Substitutions in a nanobody designed against phosphohistidine phosphatase

The target is phosphohistidine phosphatase from Gammaproteobacteria: MKMLTLVRHAKSSWKDPELSDFDRPLNKRGKRDLPLMAARLVDMNIQPDLILSSGARRAMATAELIAMEQDYSTDKIIEIPELYHARSETLINLLQSQSDHYRSILVVGHSPTLEMASFYLTQELIPKFPTSGVIQLALSITSWEEVAESCGTLERLDYPKLHP

The starting nanobody, numbered sequentially like the target, is: QVQLQESGGGLVQPGGSLRLSCAASGDISSIRNMGWYRQSPGKQRELVATIFLEDMMAHVYSVKGRFTISRENAKNAWYLQMNSLKPEDTGVYYCHALLRGGRESWGQGTQVTVSS

The two are predicted to dock like this:
Amino acid sequence: MKMLTLVRHAKSSWKDPELSDFDRPLNKRGKRDLPLMAARLVDMNIQPDLILSSGARRAMATAELIAMEQDYSTDKIIEIPELYHARSETLINLLQSQSDHYRSILVVGHSPTLEMASFYLTQELIPKFPTSGVIQLALSITSWEEVAESCGTLERLDYPKLHP
Amino acid sequence: QVQLQESGGGLVQPGGSLRLSCAASGDISSIRNMGWYRQSPGKQRELVATIFLEDMMAHVYSVKGRFTISRENAKNAWYLQMNSLKPEDTGVYYCHALLRGGRESWGQGTQVTVSS
């Protein structure tokens, strides 16, 4: 059994028109919501062995705060530039090449890549997946090489507005 | 079986550069990814950079913008270009291959020392 957690980056700012989309920082809402969702990841006992993130500034900022709350060294977060604007197939190929000593992988990325990968893995539709949203999957595999269509089940879908 | 041989380590001043090379031989087609790890004094071996299938490159955040992994398929060789070196980059650098079936192959390591 392998565990996969997919996190959509926190809300970013459009305030600085000179920044590229890649370089946009978190906005006030993202900075407020992210600590709450990071605490919920701790309560879910996620405990990732590996944190992968797209290289976009908002994704790395999200990964860093999650890592801090998990007592995971931020220096060990793996930046994957190709997850920015990736097709879901790119994420699937990335997972298939991971070492089997990782049991629990957390990926910080973007919509719609994460939703499409989740559907490929589970054949379950996600009704809503906003920023700071979390998809937790249980994969019925013993090796990451076995990642394939319908190899997992949706264990949890969580996001800030579920907790008014 | 895959055998890995590193080269290119040495002593360099802070701000300097080194290029590490890793030559692979044997069953090259079994390789799922290649990477570079380092072991600093008193610490565990840690990933620095990797190339996955389809040439998807990844680096740990601490070396972003300073280190670049690359490969040369014609020579079955992988490289780690290290720029803007800092004393904290000191350690033994190992070439690593993840093989089909979950097996791993390691080189013997090459020492990198960053000291004024």
């Amino acid at each position: 059994m392998k565990m996969l957690t997919l996190v959509r980056h926190a809300k970013s700012s459009w305030k600085d028109p000179e920044l590229s989309d890649f370089d946009r920082p978190l906005n006030k809402r993202g900075k407020r919501d992210l600590p709450l969702m990071a605490a919920r990841l701790v309560d879910m006992n996620i405990q990732p062995d590996l944190i992968l993130s797209s290289g976009a500034r908002r994704a790395m900022a999200t990964a860093e705060l999650i890592a801090m709350e998990q007592d995971y060294s931020t220096d060990k977060i793996i930046e994957i530039p190709e997850l920015y604007h990736a097709r879901s197939e790119t994420l699937i190929n990335l997972l298939q090449s991971q070492s089997d000593h990782y049991r629990s992988i957390l990926v910080v990325g973007h919509s719609p890549t994460l939703e499409m990968a989740s559907f490929y893995l589970t054949q379950e539709l996600i009704p809503k997946f906003p920023t700071s949203g979390v998809i937790q999957l249980a994969l019925s595999i013993t090796s990451w090489e076995e990642v394939a269509e319908s190899c997992g089940t949706l264990e949890r879908l969580d996001y800030p507005k579920l907790h008014p | 079986q895959v055998q890995l041989q590193e080269s290119g380590g040495g002593l360099v001043q802070p701000g300097g550069s080194l290029r590490l090379s890793c030559a692979a031989s044997g069953d090259i087609s079994s390789i799922r990814n290649m990477g570079w790890y380092r072991q600093s004094p008193g610490k565990q071996r840690e990933l620095v950079a990797t190339i996955f299938l389809e040439d998807m490159m990844a680096h740990v955040y601490s070396v972003k913008g300073r280190f670049t992994i690359s490969r040369e398929n014609a020579k079955n060789a992988w490289y780690l270009q290290m720029n803007s070196l800092k004393p904290e980059d000191t350690g033994v650098y190992y070439c690593h291959a993840l093989l089909r079936g979950g097996r791993e192959s390691w080189g013997q390591g090459t020492q990198v020392t960053v000291s004024s």

All structures and binding effects here are computed predictions, not measurements.

Is binding impaired by changing the binder's Phe52 to Trp?

Prediction: Yes, it is impaired, and Phe52 stays. In CDR2, this ring rests against the target's Leu94, Ser97 and Gln98. With Trp, the model finds no reliable binding arrangement, which suggests that the double ring is too bulky here.

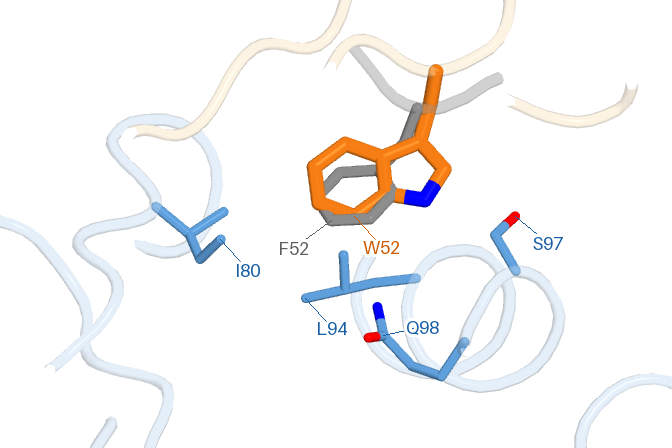
Phe52 to Trp, with the old side chain gray, the new one orange, and target Ile80, Leu94, Ser97 and Gln98 blue. Here and below, any dashes link polar atoms that lie close in one sampled model; a bond that most other predictions lack is treated as absent in the text.

Could Gly102 to Gln give the binder a tighter hold on the target?

Prediction: Yes, a much tighter hold, and this variant becomes the baseline. The CDR3 glycine only grazes target Asp100 and Glu145. Gln lies against Ser99 and Asp100 in a target loop, hydrogen bonding to the backbone of Gln98 and Asp100 and to the Asp100 side chain. Its amide can both donate and accept hydrogen bonds, which probably suits this polar loop. Elsewhere, binder Phe52 gains contact with target Ile80, while binder Arg32 loses its bond to Gln98.

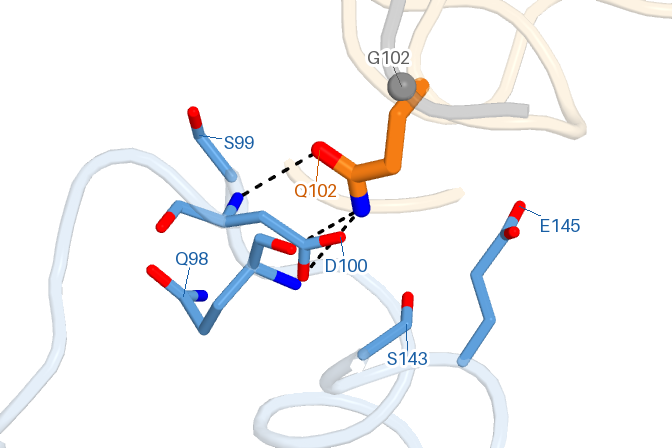
Gly102 to Gln, with target Gln98, Ser99, Asp100 and Glu145.

How is binding affected by His59 to Arg, Leu98 to Asn and Gln102 to Tyr together?

Prediction: Very negatively, so the baseline stands. In the baseline, CDR2's His59 pairs its backbone with target Glu79, CDR3's Leu98 leans on target Ser99, and Gln102 bonds to the same loop. The variant has no dependable pose. Losing the Gln amide is a plausible cause, but the three substitutions cannot be separated.

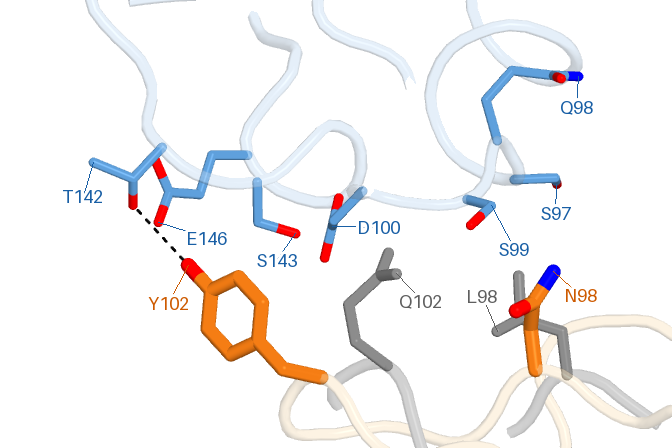
Gln102 to Tyr and Leu98 to Asn, with target Ser97, Gln98, Ser99 and Asp100.

Would you expect Arg32 to Tyr, Phe52 to Arg and Asp55 to Lys to help this binder engage the target?

Prediction: No, they should hinder engagement severely, and none is kept. Arg32 in CDR1 only brushes the target, and CDR2's Asp55 sits near the like-charged target Glu82, so Lys might seem attractive there. However, Arg52 puts a charge where a ring meets the target's hydrophobic Ile80 and Leu94. That may outweigh any benefit, though no convincing complex emerges to show it.

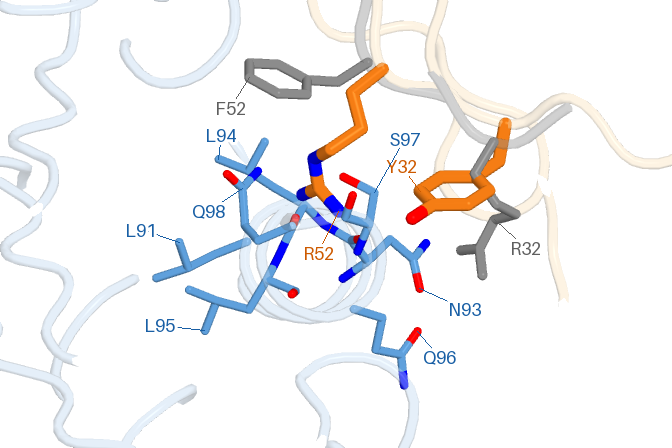
Phe52 to Arg and Arg32 to Tyr, laid onto the baseline pose, with target Asn93, Leu94, Gln96, Ser97 and Gln98.

Is binding impaired by Met56 to Val?

Prediction: No, it is about preserved, and the baseline keeps Met56. This CDR2 side chain reaches target Ile80, Glu82 and Leu94, whereas the shorter Val meets only Glu82. Meanwhile, framework Val60 gains contact with target Ile78, and binder Asp55 no longer sits close to Glu82. These shifts may compensate, or the reach of Met may matter little.

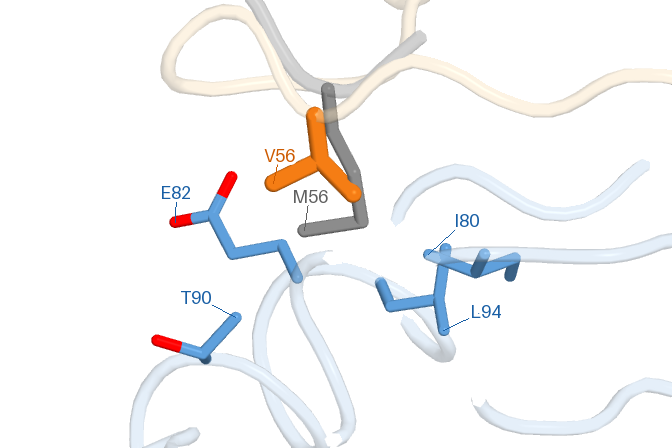
Met56 to Val, with target Ile80, Glu82, Thr90 and Leu94.

Could Leu53 to Thr, Arg100 to His and Gly101 to Asn tighten the binder's hold?

Prediction: No, the hold is looser, and all three are dropped. In CDR2, Thr53 touches target Asn93 and Ser97 just as Leu does. In CDR3, position 100 still only skims target Glu145, and position 101 keeps its backbone hydrogen bond to it. These similar contacts do not explain the decline.

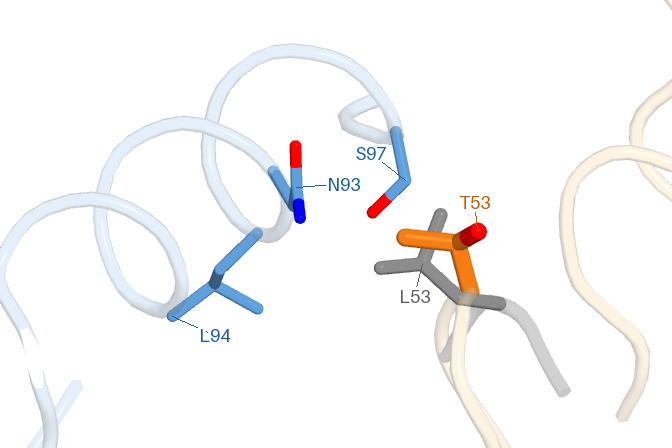
Leu53 to Thr, with target Asn93, Leu94 and Ser97.

How is binding affected by Phe52 to Ala?

Prediction: Negatively, so Phe52 remains. The ring spans target Ile80, Leu94 and Gln98, while Ala makes no lasting contact. The binder shifts, and its neighboring Leu53 comes away from target Asn93 and Ser97. Taken with the Trp variant, this suggests a site that needs filling but has limited room.

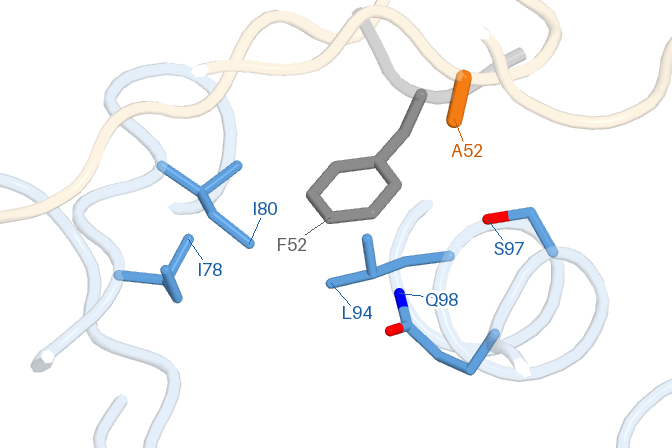
Phe52 to Ala, with target Ile80, Leu94, Ser97 and Gln98.

Would you expect Asn33 to Phe, Leu99 to Asp and Gln102 to Ala to help engagement?

Prediction: No, they should hinder it greatly, and the baseline is unchanged. The model cannot place this variant with confidence. Phe cannot reproduce the hydrogen bond from CDR1's Asn33 to the target's Ser97 backbone, and Ala lacks the amide of Gln102. Asp99 also puts a negative charge where Leu lightly touches target Glu145. Any of these could contribute.

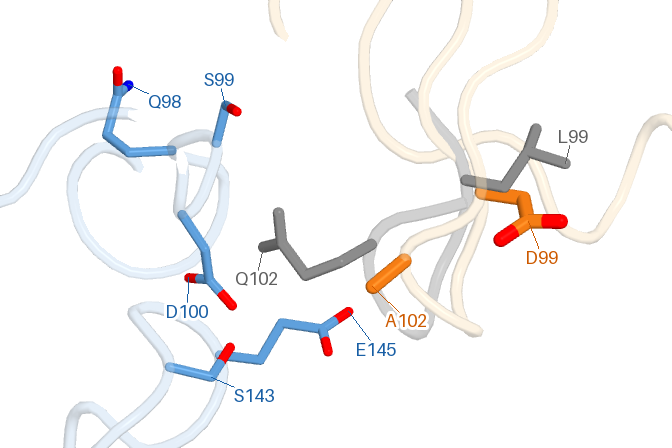
Gln102 to Ala and Leu99 to Asp, laid onto the baseline pose, with target Gln98, Ser99, Asp100 and Glu145.

Is binding impaired by Leu98 to Gly?

Prediction: Yes, badly, and Leu98 is retained. Its contact with target Ser99 looks modest, yet this substitution alone leaves no credible docked structure. Leu may also support the shape of CDR3, which a flexible glycine would loosen. The earlier variant containing Asn98 is consistent with that reading.

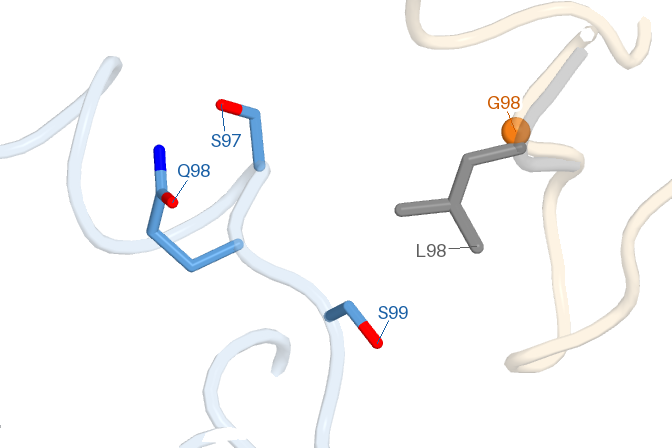
Leu98 to Gly, laid onto the baseline pose, with target Ser97, Gln98 and Ser99.

Could Arg32 to Lys, Phe52 to Leu and Leu53 to Ile give a tighter hold?

Prediction: No, a looser one, so none is carried forward. Lys32 gains a salt bridge with target Glu145 and a hydrogen bond to the Gln96 backbone, and Ile53 keeps the contacts of Leu. Leu52, however, touches only target Leu94, giving up Ile80 and Gln98. The missing ring may cost more than the salt bridge supplies.

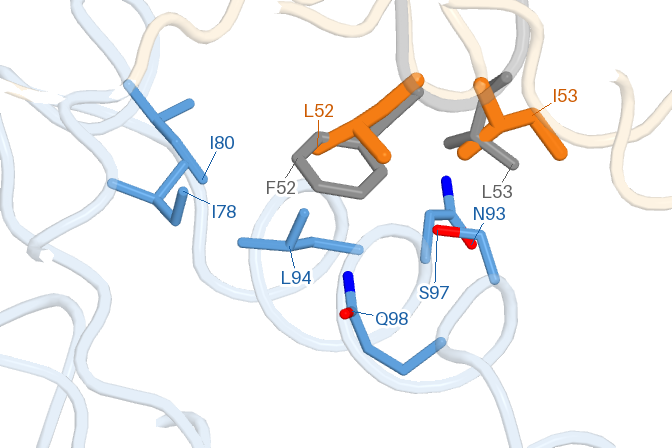
Phe52 to Leu and Leu53 to Ile, with target Ile80, Asn93, Leu94, Ser97 and Gln98.

How is binding affected by Glu54 to Thr?

Prediction: It isn't, really, and Glu54 stays. Neither side chain holds a steady contact with the target from this CDR2 position. Nearby gains and losses appear to balance, with binder Phe52, for example, trading target Ile80 for Ser97.

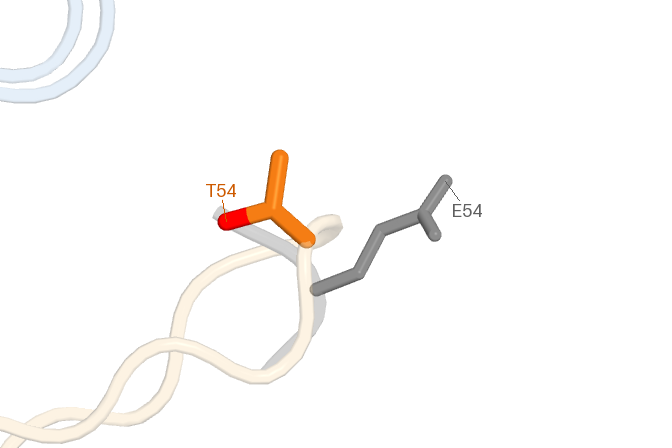
Glu54 to Thr, with no target residue close enough to be drawn.

Would you expect Arg32 to Leu to help the binder engage the target?

Prediction: Yes, it should help, and this variant is the new baseline. Arg only brushes target Gln96, Ser97 and Glu145, while Leu settles against Ser97 and Glu145. Binder Gln102 gains a backbone hydrogen bond to Glu145, though it loses its bond to the Asp100 side chain. Compact packing seems more useful here than a long, charged side chain, even beside an acidic residue.

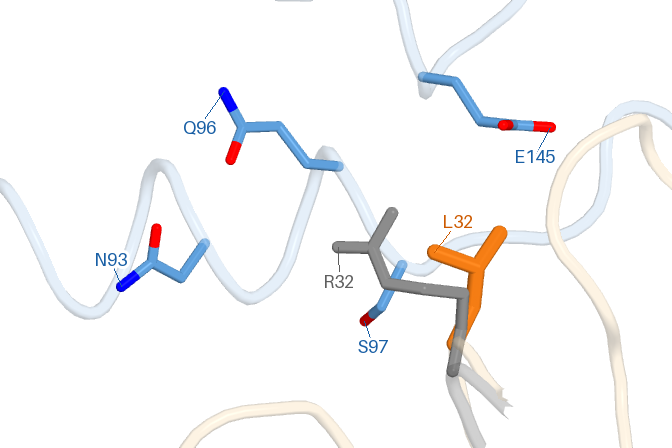
Arg32 to Leu, with target Asn93, Gln96, Ser97 and Glu145.

Is binding impaired by Ala58 to Ser, His59 to Ile and Arg100 to Trp?

Prediction: Yes, severely, and all three are discarded. In CDR2, Ser58 still touches target Ile80, and Ile59 keeps the backbone pairing with Glu79. Trp100 even adds packing against Glu145. Elsewhere, framework Tyr61 loses a backbone bond to target Asp75, and binder Phe52 and Leu53 leave Ile80 and Ser97, respectively. The pairing along the target strand may be strained, but the contacts only partly explain so large a drop.

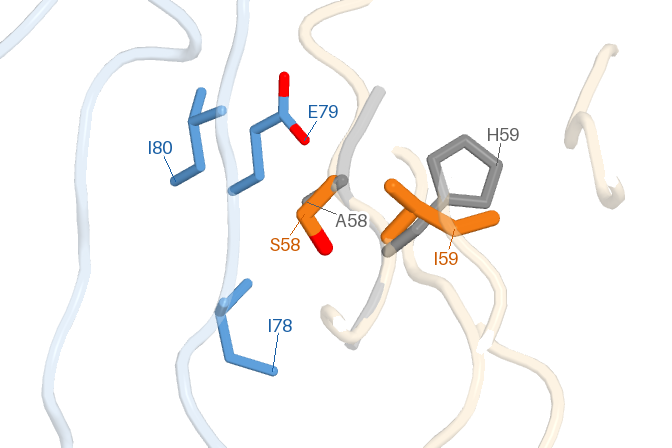
His59 to Ile and Ala58 to Ser, with target Ile78, Glu79 and Ile80.

Could Glu54 to Thr tighten the hold now that Leu32 is in place?

Prediction: No, it loosens the hold, so Glu54 is kept. In this baseline, Glu54 rests on target Asn93, which the shorter Thr hardly reaches. Binder Met56 also loses Asn93. A substitution that was neutral earlier probably costs something now because there is a contact to lose.

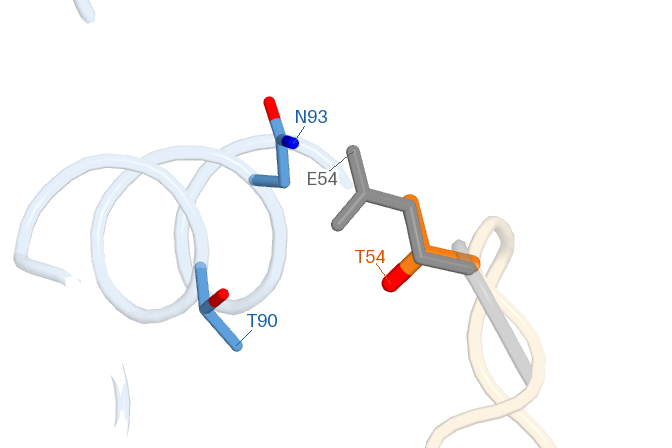
Glu54 to Thr, with target Thr90 and Asn93.

How is binding affected by Phe52 to Tyr, Leu53 to Lys and Met56 to Val together?

Prediction: Positively, and all three enter the baseline. Tyr52 keeps a ring against target Leu94, Ser97 and Gln98, though it loses Ile80. Leu53 touches only Ser97, whereas Lys lies along Asn93, hydrogen bonds to Gln96 and bonds through its backbone to Ser97. Val56 retains only Glu82, and binder His59 gains packing and a hydrogen bond with Glu79. Lys plausibly suits this polar helix surface, but no substitution can be credited alone.

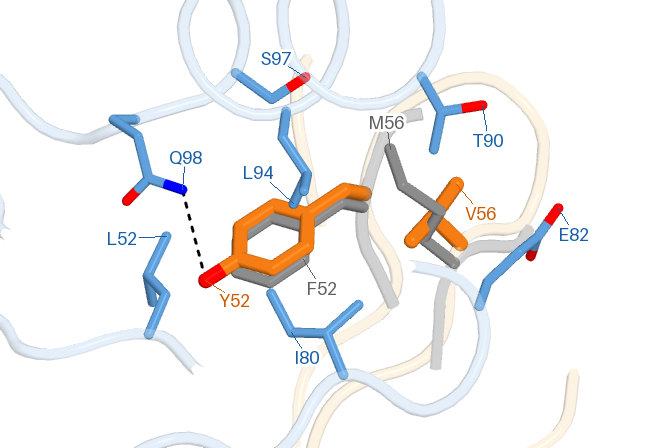
Phe52 to Tyr and Met56 to Val, with target Ile80, Glu82, Thr90, Leu94, Ser97 and Gln98.

The best design overall carries Leu32, Tyr52, Lys53, Val56 and Gln102, and is predicted to bind far better than the start: QVQLQESGGGLVQPGGSLRLSCAASGDISSILNMGWYRQSPGKQRELVATIYKEDVMAHVYSVKGRFTISRENAKNAWYLQMNSLKPEDTGVYYCHALLRGQRESWGQGTQVTVSS

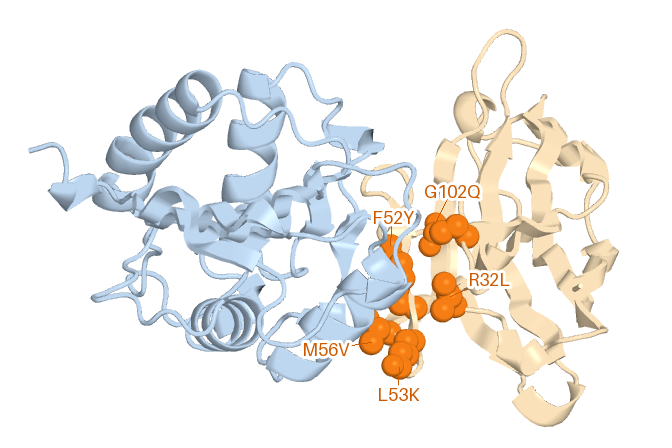
The final complex, with the target pale blue, the binder pale orange and the side chains that differ from the start as orange spheres.

Against this target, the predictions favor a single aromatic ring, Phe or Tyr, at binder position 52 over target Leu94, Ser97 and Gln98. They favor Gln102 for hydrogen bonding to the loop from target Gln98 to Asp100, with binder Leu98 against Ser99, and a compact, nonpolar Leu32 beside target Ser97 and Glu145. Along the target helix, the best design uses Asn33 and Lys53 for hydrogen bonds and Glu54 to reach Asn93, while position 56 tolerates Met or Val. Binder His59, Tyr61 and Ser62 pair their backbones with the target stretch from Asp75 to Glu79, supported by Leu47 and Val60 on target Ile78 and a salt bridge from Lys64 to target Glu79.

The predictions argue against Trp or Ala at binder position 52, Gly at 98, and shortening Glu54 once it touches the target. Less certainly, since these changes come only in combinations, they discourage Arg or Leu at 52 and replacing Asn33, His59 or Gln102.